# Editing an antibody Fv against an acyl carrier protein

The starting design is an antibody Fv, a heavy and a light variable domain, set against a helical face and the adjoining loop of an acyl carrier protein from Actinomycetes.

Target sequence: MPESSDRAEVFEGLAHIISNILKIPLDRITEESRITDLALVESIKLLRIAGKMERQFGIELEDDVLFQKAPLGDIANEVVALRRAARDEQRSAA

Starting design: VH: QVQLVQSGGEVKKPGASVKVSCKASGYTFTDHIISWVRQAPGQGLEWMGWINPNTGITNYEQKFQGRVTMTTDTSTGTAYMELRSLTSDDTAVYYCARERYDDNSVDFDLVLEVWGQGTTVTVSS VL: DIQLTQSPDSLAVSLGERATINCKSSQSLYKGGRGINNLAWYQQKPGQPPKLLIYWASTRHSGVPDRFSGSGSGTDFTLTISSLQAEDVAVYYCQQTYKLRLTFGGGTKVDIK

Predicted structure:
């Protein structure tokens, strides 16, 4: 299904961004993971993760999205929704 | 050291298309977003869109959606902007510009640090 | 859409005097979680591309002379040239970087009186 493929792409991208910035092996990052449980996470690194997500997915995130203690799967769901909204906005302008 | 060198000026007729190139050097091409900005004679700066060379994702300003295509060739470190269905209102200098952002930045904004020299596109009948 | 209104449209200032340019945003450019005002200033001389002067409202870009300073927060921002030099004759633009869809102010032309 296009939606499930889109979500898999988003989660994979999110996991790679987190792995790169926090220096955590990819195989330790799951949809059940919470950023606060993965490593000692400084606010600066959360801001860098948020920025890279916005750039990679072409979306705008609320400042506090990654400061939440939500599982990464829930964050991925929000990114998918924001990505869909951004696509709809682009199409309506055409 | 970081440079953006653009293709030469072009004269086009209404209804044609133009494709402007922007050759980047002095940095890792896929690490930075490229924006395209144009300026009509005597007018201000108008943002057209950006492209992320790492992902190929684009974000176009609404008025250009449907007539603009931004692409990259990572093997040559070159960004491209194609504008279709040209009218005389598209006569302008077209700039590419690279973002300031790096891996250590705490802000994800698109501040335009490095600019190409500009490409003049003239659309006349 | 975030609209940026610059004032004045043009000004003439004597050499060595202070030039002041205002940029007003239709909505706040402050990101409280980051403590940053997402506004940049550019200088454009005739026949040249724009040049970055200031980002985050008040941070001077590398190589920009000390006479250029930015201030303001939220919706109201100011670019100040403390002692105008001949080479400062240009058009100045503000730009919001709050949204991933960028917008520029209309520009302010600075001339020597």
């Amino acid at each position: 299904m296009p939606e499930s493929s889109d979500r898999a792409e988003v989660f994979e991208g999110l996991a790679h961004i987190i792995s790169n910035i926090l220096k955590i092996p990819l195989d330790r990052i799951t949809e059940e993971s919470r950023i606060t449980d993965l490593a000692l996470v400084e606010s600066i690194k959360l801001l860098r993760i948020a920025g890279k997500m916005e750039r990679q997915f072409g979306i705008e995130l609320e400042d506090d999205v990654l400061f939440q203690k939500a599982p990464l799967g829930d964050i991925a769901n929000e990114v998918v929704a924001l990505r869909r909204a951004a696509r709809d906005e682009q199409r309506s302008a055409a | 050291q970081v440079q953006l060198v653009q293709s030469g000026g072009e004269v086009k007729k209404p209804g044609a298309s133009v494709k402007v190139s922007c050759k980047a050097s002095g940095y890792t091409f896929t690490d930075h977003i490229i924006s395209w900005v144009r300026q009509a004679p005597g007018q201000g700066l108008e943002w057209m869109g950006w492209i992320n060379p790492n992902t190929g994702i684009t974000n176009y300003e609404q008025k250009f959606q449907g007539r603009v295509t931004m692409t990259t060739d990572t093997s040559t470190g070159t960004a491209y902007m194609e504008l279709r269905s040209l009218t005389s209102d598209d006569t302008a200098v077209y700039y590419c510009a690279r973002e300031r952002y790096d891996d250590n930045s705490v802000d994800f904004d698109l501040v335009l640090e490095v600019w190409g020299q500009g490409t003049t596109v003239t659309v006349s009948s | 859409d975030i609209q940026l209104t610059q004032s004045p449209d043009s000004l003439a200032v004597s050499l060595g005097e202070r030039a002041t340019i205002n940029c007003k945003s239709s909505q706040s450019l402050y990101k409280g979680g980051r403590g940053i005002n997402n506004l940049a200033w550019y200088q454009q001389k005739p026949g040249q591309p724009p040049k970055l002067l200031i980002y985050w409202a008040s941070t001077r870009h590398s190589g920009v002379p000390d006479r250029f300073s930015g201030s303001g927060s939220g919706t109201d921002f100011t670019l100040t040239i403390s002692s105008l030099q001949a080479e400062d004759v240009a058009v100045y633009y503000c730009q919001q970087t709050y949204k991933l869809r960028l917008t520029f102010g209309g520009g302010t032309k600075v001339d020597i009186k």

Residues are numbered sequentially along each chain, without an antibody numbering scheme. All structures and binding effects here come from computation, and none has been measured at the bench.

Heavy D31, N52, E99 and Y101 surround target R55. Further along CDR-H3, heavy D103 forms a salt bridge with target K52, while heavy V106 and F108 rest on target I44 and E54. Heavy I57 covers target F57, and heavy N59 and Y60 reach target Q90. The light chain meets the acidic loop, pairing light R34 with target D63 and light K99 with target E60, with light L100 alongside.

Each round edits the incumbent, the best design so far, and is compared with it.

## Round 1: heavy I33Y/E99D

With heavy I33Y/E99D, predicted affinity rises. Heavy I33, in CDR-H1, only grazes target R55, whereas tyrosine lies against it and hydrogen-bonds to its backbone. In CDR-H3, the shorter D99 keeps the salt bridge to that arginine. Heavy Y101 gains a hydrogen bond to target K52, while heavy N52 and T55 lose their contacts.

A closer fit around the arginine may explain the gain, though this round cannot divide the credit. Both edits enter the incumbent.

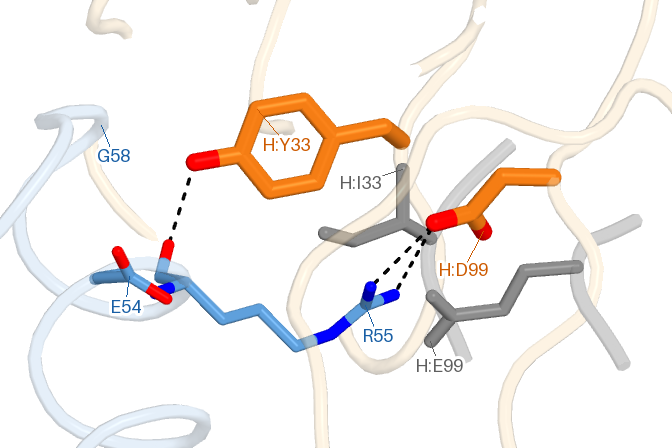
Heavy I33Y/E99D beside target E54, R55 and G58, with old side chains gray, new ones orange and target residues blue. In every panel, a dashed line is a polar contact in that particular model; the text follows the consensus of the predictions, so the two can differ.

## Round 2: heavy Y101S

Heavy Y101S underperforms in silico. The CDR-H3 tyrosine spans two basic target residues, hydrogen-bonding to K52 and leaning on R55. Serine still touches R55 and hydrogen-bonds to it, but gives up K52. The new bond apparently cannot replace the ring's reach and surface, so Y101 stays.

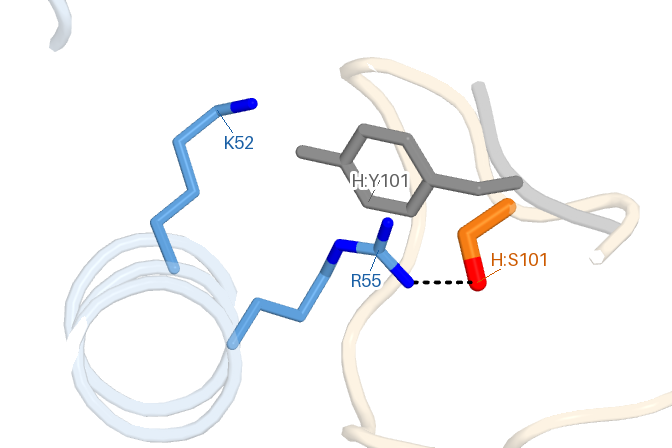
Heavy Y101S with target K52 and R55.

## Round 3: heavy I57K/N104I

Predicted affinity is far lower for heavy I57K/N104I. Before the edits, heavy I57 in CDR-H2 sits against target F57, and heavy N104 in CDR-H3 brushes target R48. Afterwards the complex cannot be modelled reliably. Putting a charge into a hydrophobic contact is a plausible cause, but the two edits are not separated. Both are dropped.

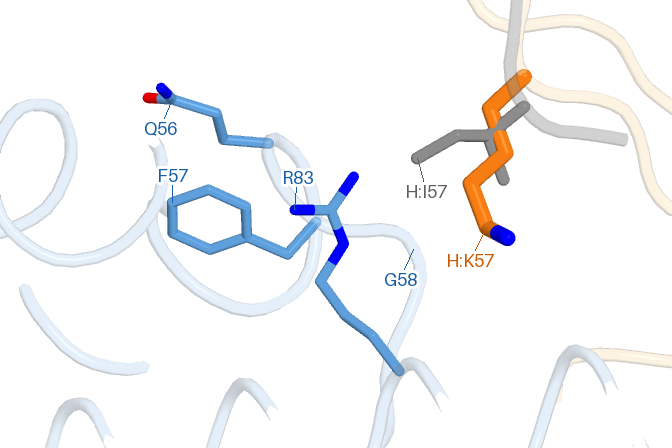
Heavy I57K near target Q56, F57, G58 and R83.

## Round 4: heavy Y101G

Heavy Y101G comes out behind in the prediction. Without a side chain, this position loses its hydrogen bond to target K52 and hardly reaches R55. Glycine may also loosen the loop. As with serine, the ring seems to be missed, and the incumbent stands.

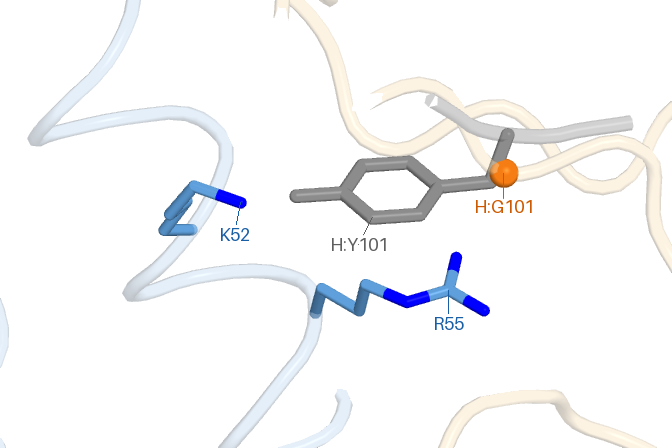
Heavy Y101G with target K52 and R55.

## Round 5: heavy H32Y

Heavy H32Y is expected to hurt badly. The CDR-H1 histidine has only marginal contact with target R55, yet the tyrosine variant yields no dependable placement on the target. The contacts do not explain this, although a larger ring might disturb its neighbours, heavy D31 and Y33. H32 is retained.

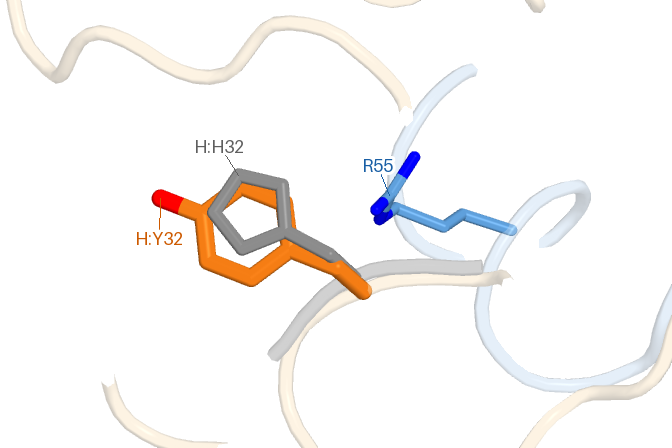
Heavy H32Y near target R55, with the variant laid onto the earlier design's pose.

## Round 6: light G32V

Light G32V leaves predicted affinity about level. The CDR-L1 glycine skims target D63, and with valine the position makes a backbone hydrogen bond to it. That extra bond brings no clear benefit, and the edit is not kept.

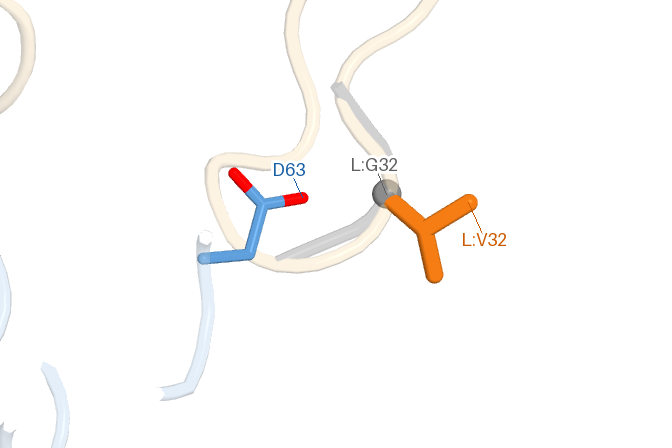
Light G32V beside target D63.

## Round 7: light R34F

Predicted affinity falls with light R34F. In the incumbent, this CDR-L1 arginine forms salt bridges with target E54 and D63. Phenylalanine settles against target L47 instead, and heavy V106 loses its own contact there. Light G33 also loses its backbone hydrogen bond to target D63. This acidic patch seems to value a positive charge above added hydrophobic surface, so R34 remains.

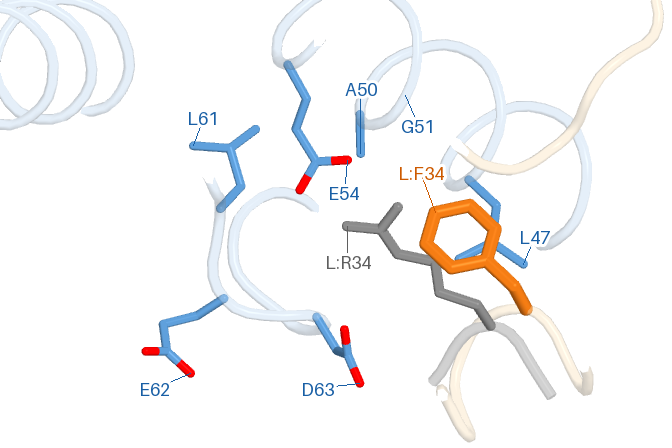
Light R34F among target L47, A50, G51, E54, L61, E62 and D63.

## Round 8: light G33L

Light G33L outperforms the incumbent in silico. The glycine offers a backbone hydrogen bond to target D63, which leucine trades for side-chain contact with target D63 and D64. Elsewhere, heavy N52 and F108 gain hydrogen bonds to target R55, and light R34 gains one to the backbone of target L61. Heavy V106 leaves target I44, and heavy D107 no longer crowds the like charge of target E54.

Both the added surface and the eased repulsion could contribute. The edit is carried forward.

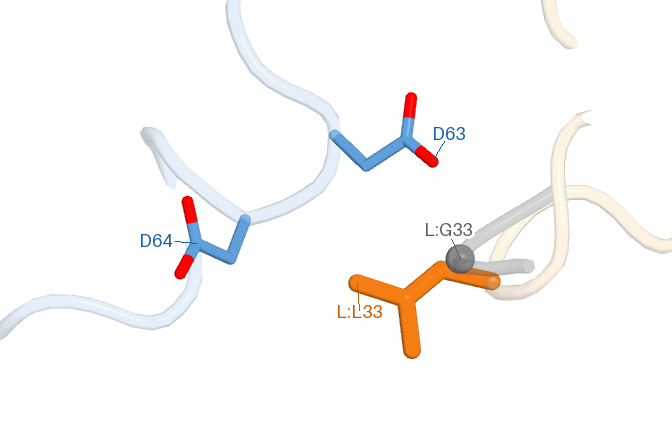
Light G33L against target D63 and D64.

## Round 9: heavy D99E

With heavy D99E, predicted affinity falls steeply. Aspartate forms a salt bridge with target R55, but restoring the starting glutamate leaves the binding geometry unresolved. The charge is the same, and glutamate made this bridge in the starting design. The extra methylene may therefore be a poor fit only in the edited surroundings, perhaps because of heavy Y33. D99 stays.

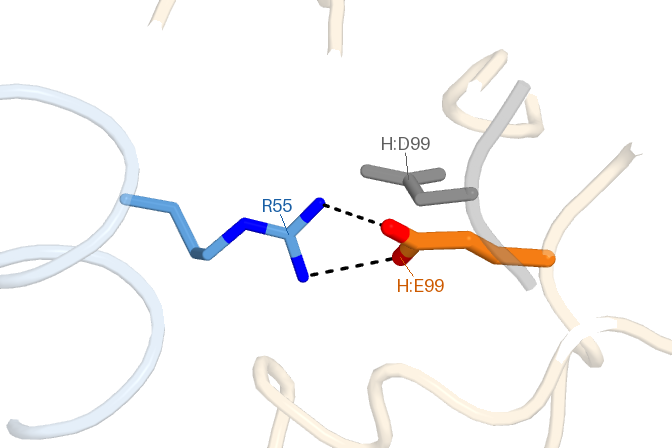
Heavy D99E near target R55.

## Round 10: heavy Y101D

Heavy Y101D is expected to hurt. Although target K52 and R55 are both positive, aspartate holds neither of tyrosine's contacts with them. Heavy I57 also leaves target F57, and heavy D107 again approaches target E54.

Serine, glycine and aspartate all trail tyrosine, suggesting that this position needs size and reach more than complementary charge. The incumbent is unchanged.

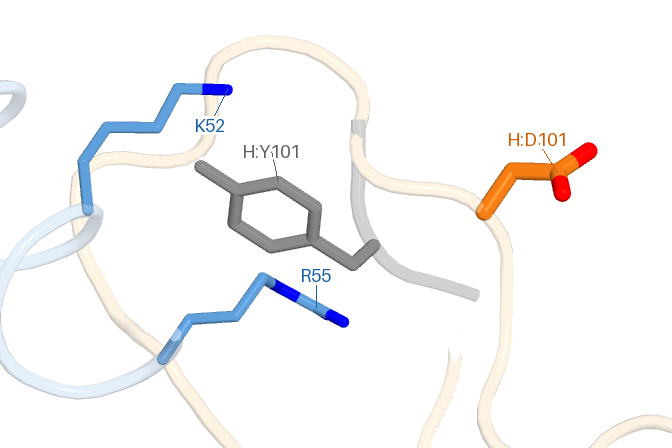
Heavy Y101D with target K52 and R55.

## Round 11: heavy R100K/D107V and light N38A

Predicted affinity is higher with heavy R100K/D107V and light N38A. Heavy position 100, in CDR-H3, and light position 38, in CDR-L1, have no persistent target contact before or after. Heavy D107 lies at the fringe of target G51, E54 and R55, and valine makes no lasting contact.

Elsewhere, heavy W50 meets target G58, heavy V106 regains target I44, and the backbone of heavy D103 bonds to target K52, while a few other contacts lapse. Removing an acid near target E54 may help, as may reshaping the loops, but no edit is isolated. All three join the incumbent.

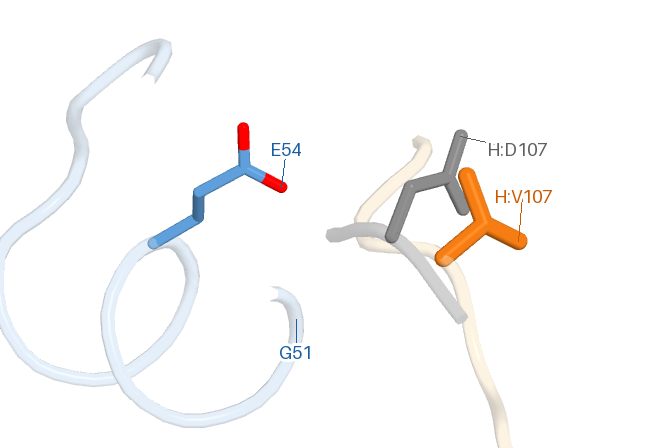
Heavy D107V near target G51 and E54.

## Round 12: heavy F108T

The prediction puts heavy F108T behind. The CDR-H3 phenylalanine lies across target E54 and R55. Threonine touches G51 and R55 and hydrogen-bonds to E54, but probably covers the helix less well. Even charged residues have aliphatic stems that a ring can rest on. F108 is kept.

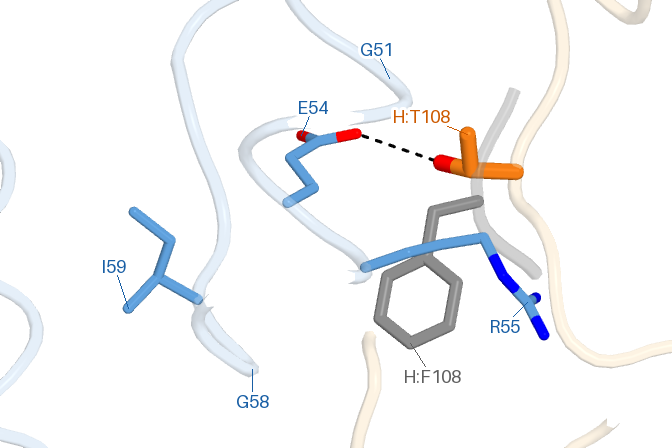
Heavy F108T beside target G51, E54, R55, G58 and I59.

## Round 13: heavy Y33E

Heavy Y33E lowers predicted affinity. Glutamate stays against target R55 and forms a salt bridge with it, but tyrosine's hydrogen bond to the R55 backbone disappears. Heavy D99 loses its own bridge to that arginine, and heavy W50 leaves target G58. The new acid appears to compete for a partner that is already served, so Y33 remains.

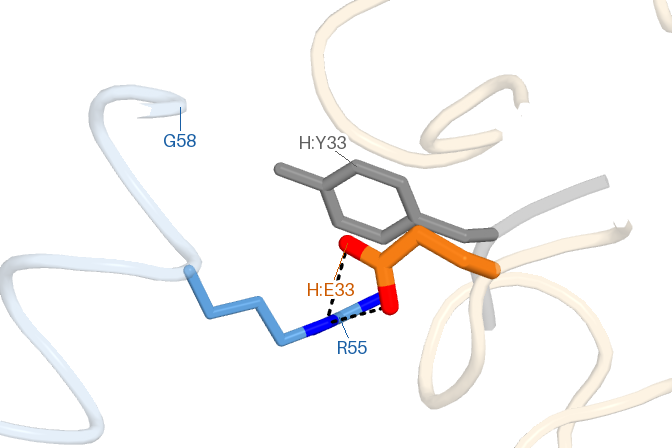
Heavy Y33E with target R55 and G58.

## Round 14: heavy V106W and light L33D

Heavy V106W with light L33D comes out far behind in the prediction. In the incumbent, heavy V106 nestles against target I44 and L47, and light L33 touches target D63. Neither replacement keeps a stable contact. Tryptophan may be too bulky, and aspartate may be repelled by the acidic loop, so either or both could be responsible. Neither is adopted.

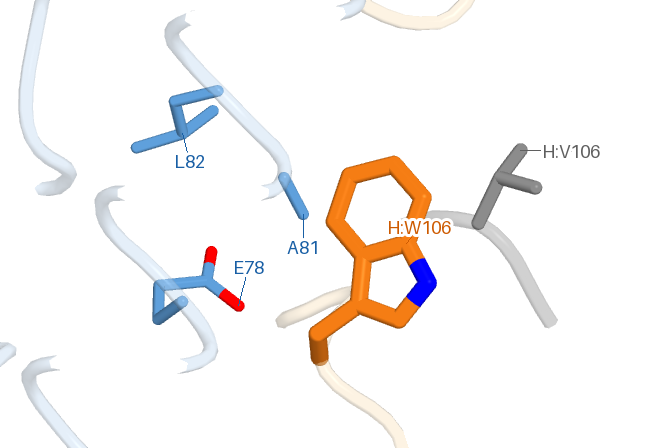
Heavy V106W with target E78, A81 and L82, with the old binder laid onto the new pose.

## Round 15: light L100R

Light L100R underperforms in the prediction. The CDR-L3 leucine fits against target G58, I59 and E60. Arginine preserves the contact and backbone hydrogen bond with E60, but loses G58 and I59 and gains no salt bridge. This spot seems to suit a nonpolar side chain despite the nearby acid, and L100 stays.

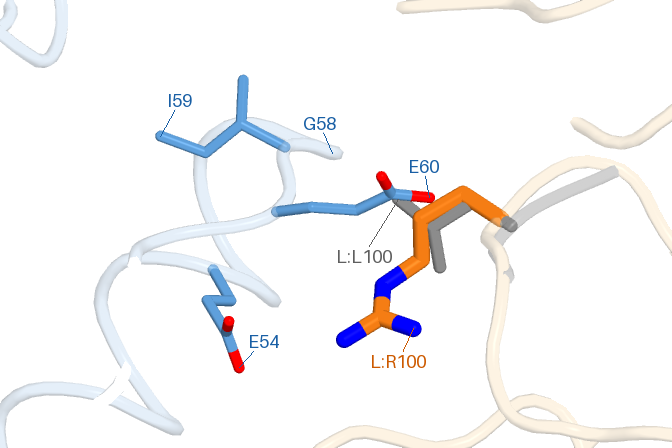
Light L100R beside target E54, G58, I59 and E60.

## Round 16: heavy N104L and light Y98F

Heavy N104L with light Y98F makes little difference to predicted affinity. Before and after, heavy position 104 only skirts target R48, and light position 98, in CDR-L3, only skirts target E60. Both appear peripheral, and the edits are set aside.

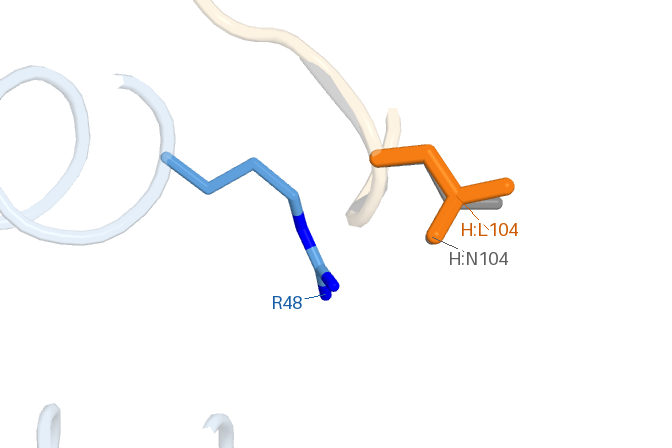
Heavy N104L near target R48.

## The final design

The best design is the incumbent from round 11, carrying heavy I33Y/E99D/R100K/D107V and light G33L/N38A. Its predicted affinity is far higher than the starting design's, and its interface is modelled with confidence.

Final design: VH: QVQLVQSGGEVKKPGASVKVSCKASGYTFTDHYISWVRQAPGQGLEWMGWINPNTGITNYEQKFQGRVTMTTDTSTGTAYMELRSLTSDDTAVYYCARDKYDDNSVVFDLVLEVWGQGTTVTVSS VL: DIQLTQSPDSLAVSLGERATINCKSSQSLYKGLRGINALAWYQQKPGQPPKLLIYWASTRHSGVPDRFSGSGSGTDFTLTISSLQAEDVAVYYCQQTYKLRLTFGGGTKVDIK

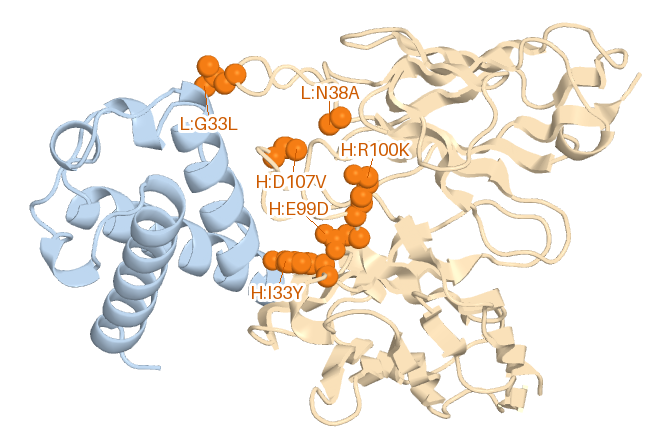
The whole final complex, with the target pale blue, the binder pale orange and side chains that differ from the start as orange spheres.

## What this target wants from a binder

The predictions favor an interface centred on target R55, with aromatic side chains at heavy 33, 101 and 108 and one short acid at heavy 99. Heavy Y101 and D103 also hold target K52. On the acidic side, the preferred design uses positive charges, with light R34 facing target E54 and D63 and light K99 facing target E60.

Moderately sized nonpolar residues complete the modelled fit: light L33 on target D63, light L100 on target G58 to E60, heavy I57 on target F57, and heavy V106 on target I44 and L47. The last two are tested only in paired edits, so their requirements are less certain.

The predictions disfavor swapping the rings around target R55 for small or acidic residues, lengthening heavy D99 in this setting, placing tyrosine at heavy 32, and replacing light R34 with phenylalanine or light L100 with arginine. More tentatively, they argue against acids near target E54 and D63. A new hydrogen bond or salt bridge is not expected to help when it displaces a contact that already fits well.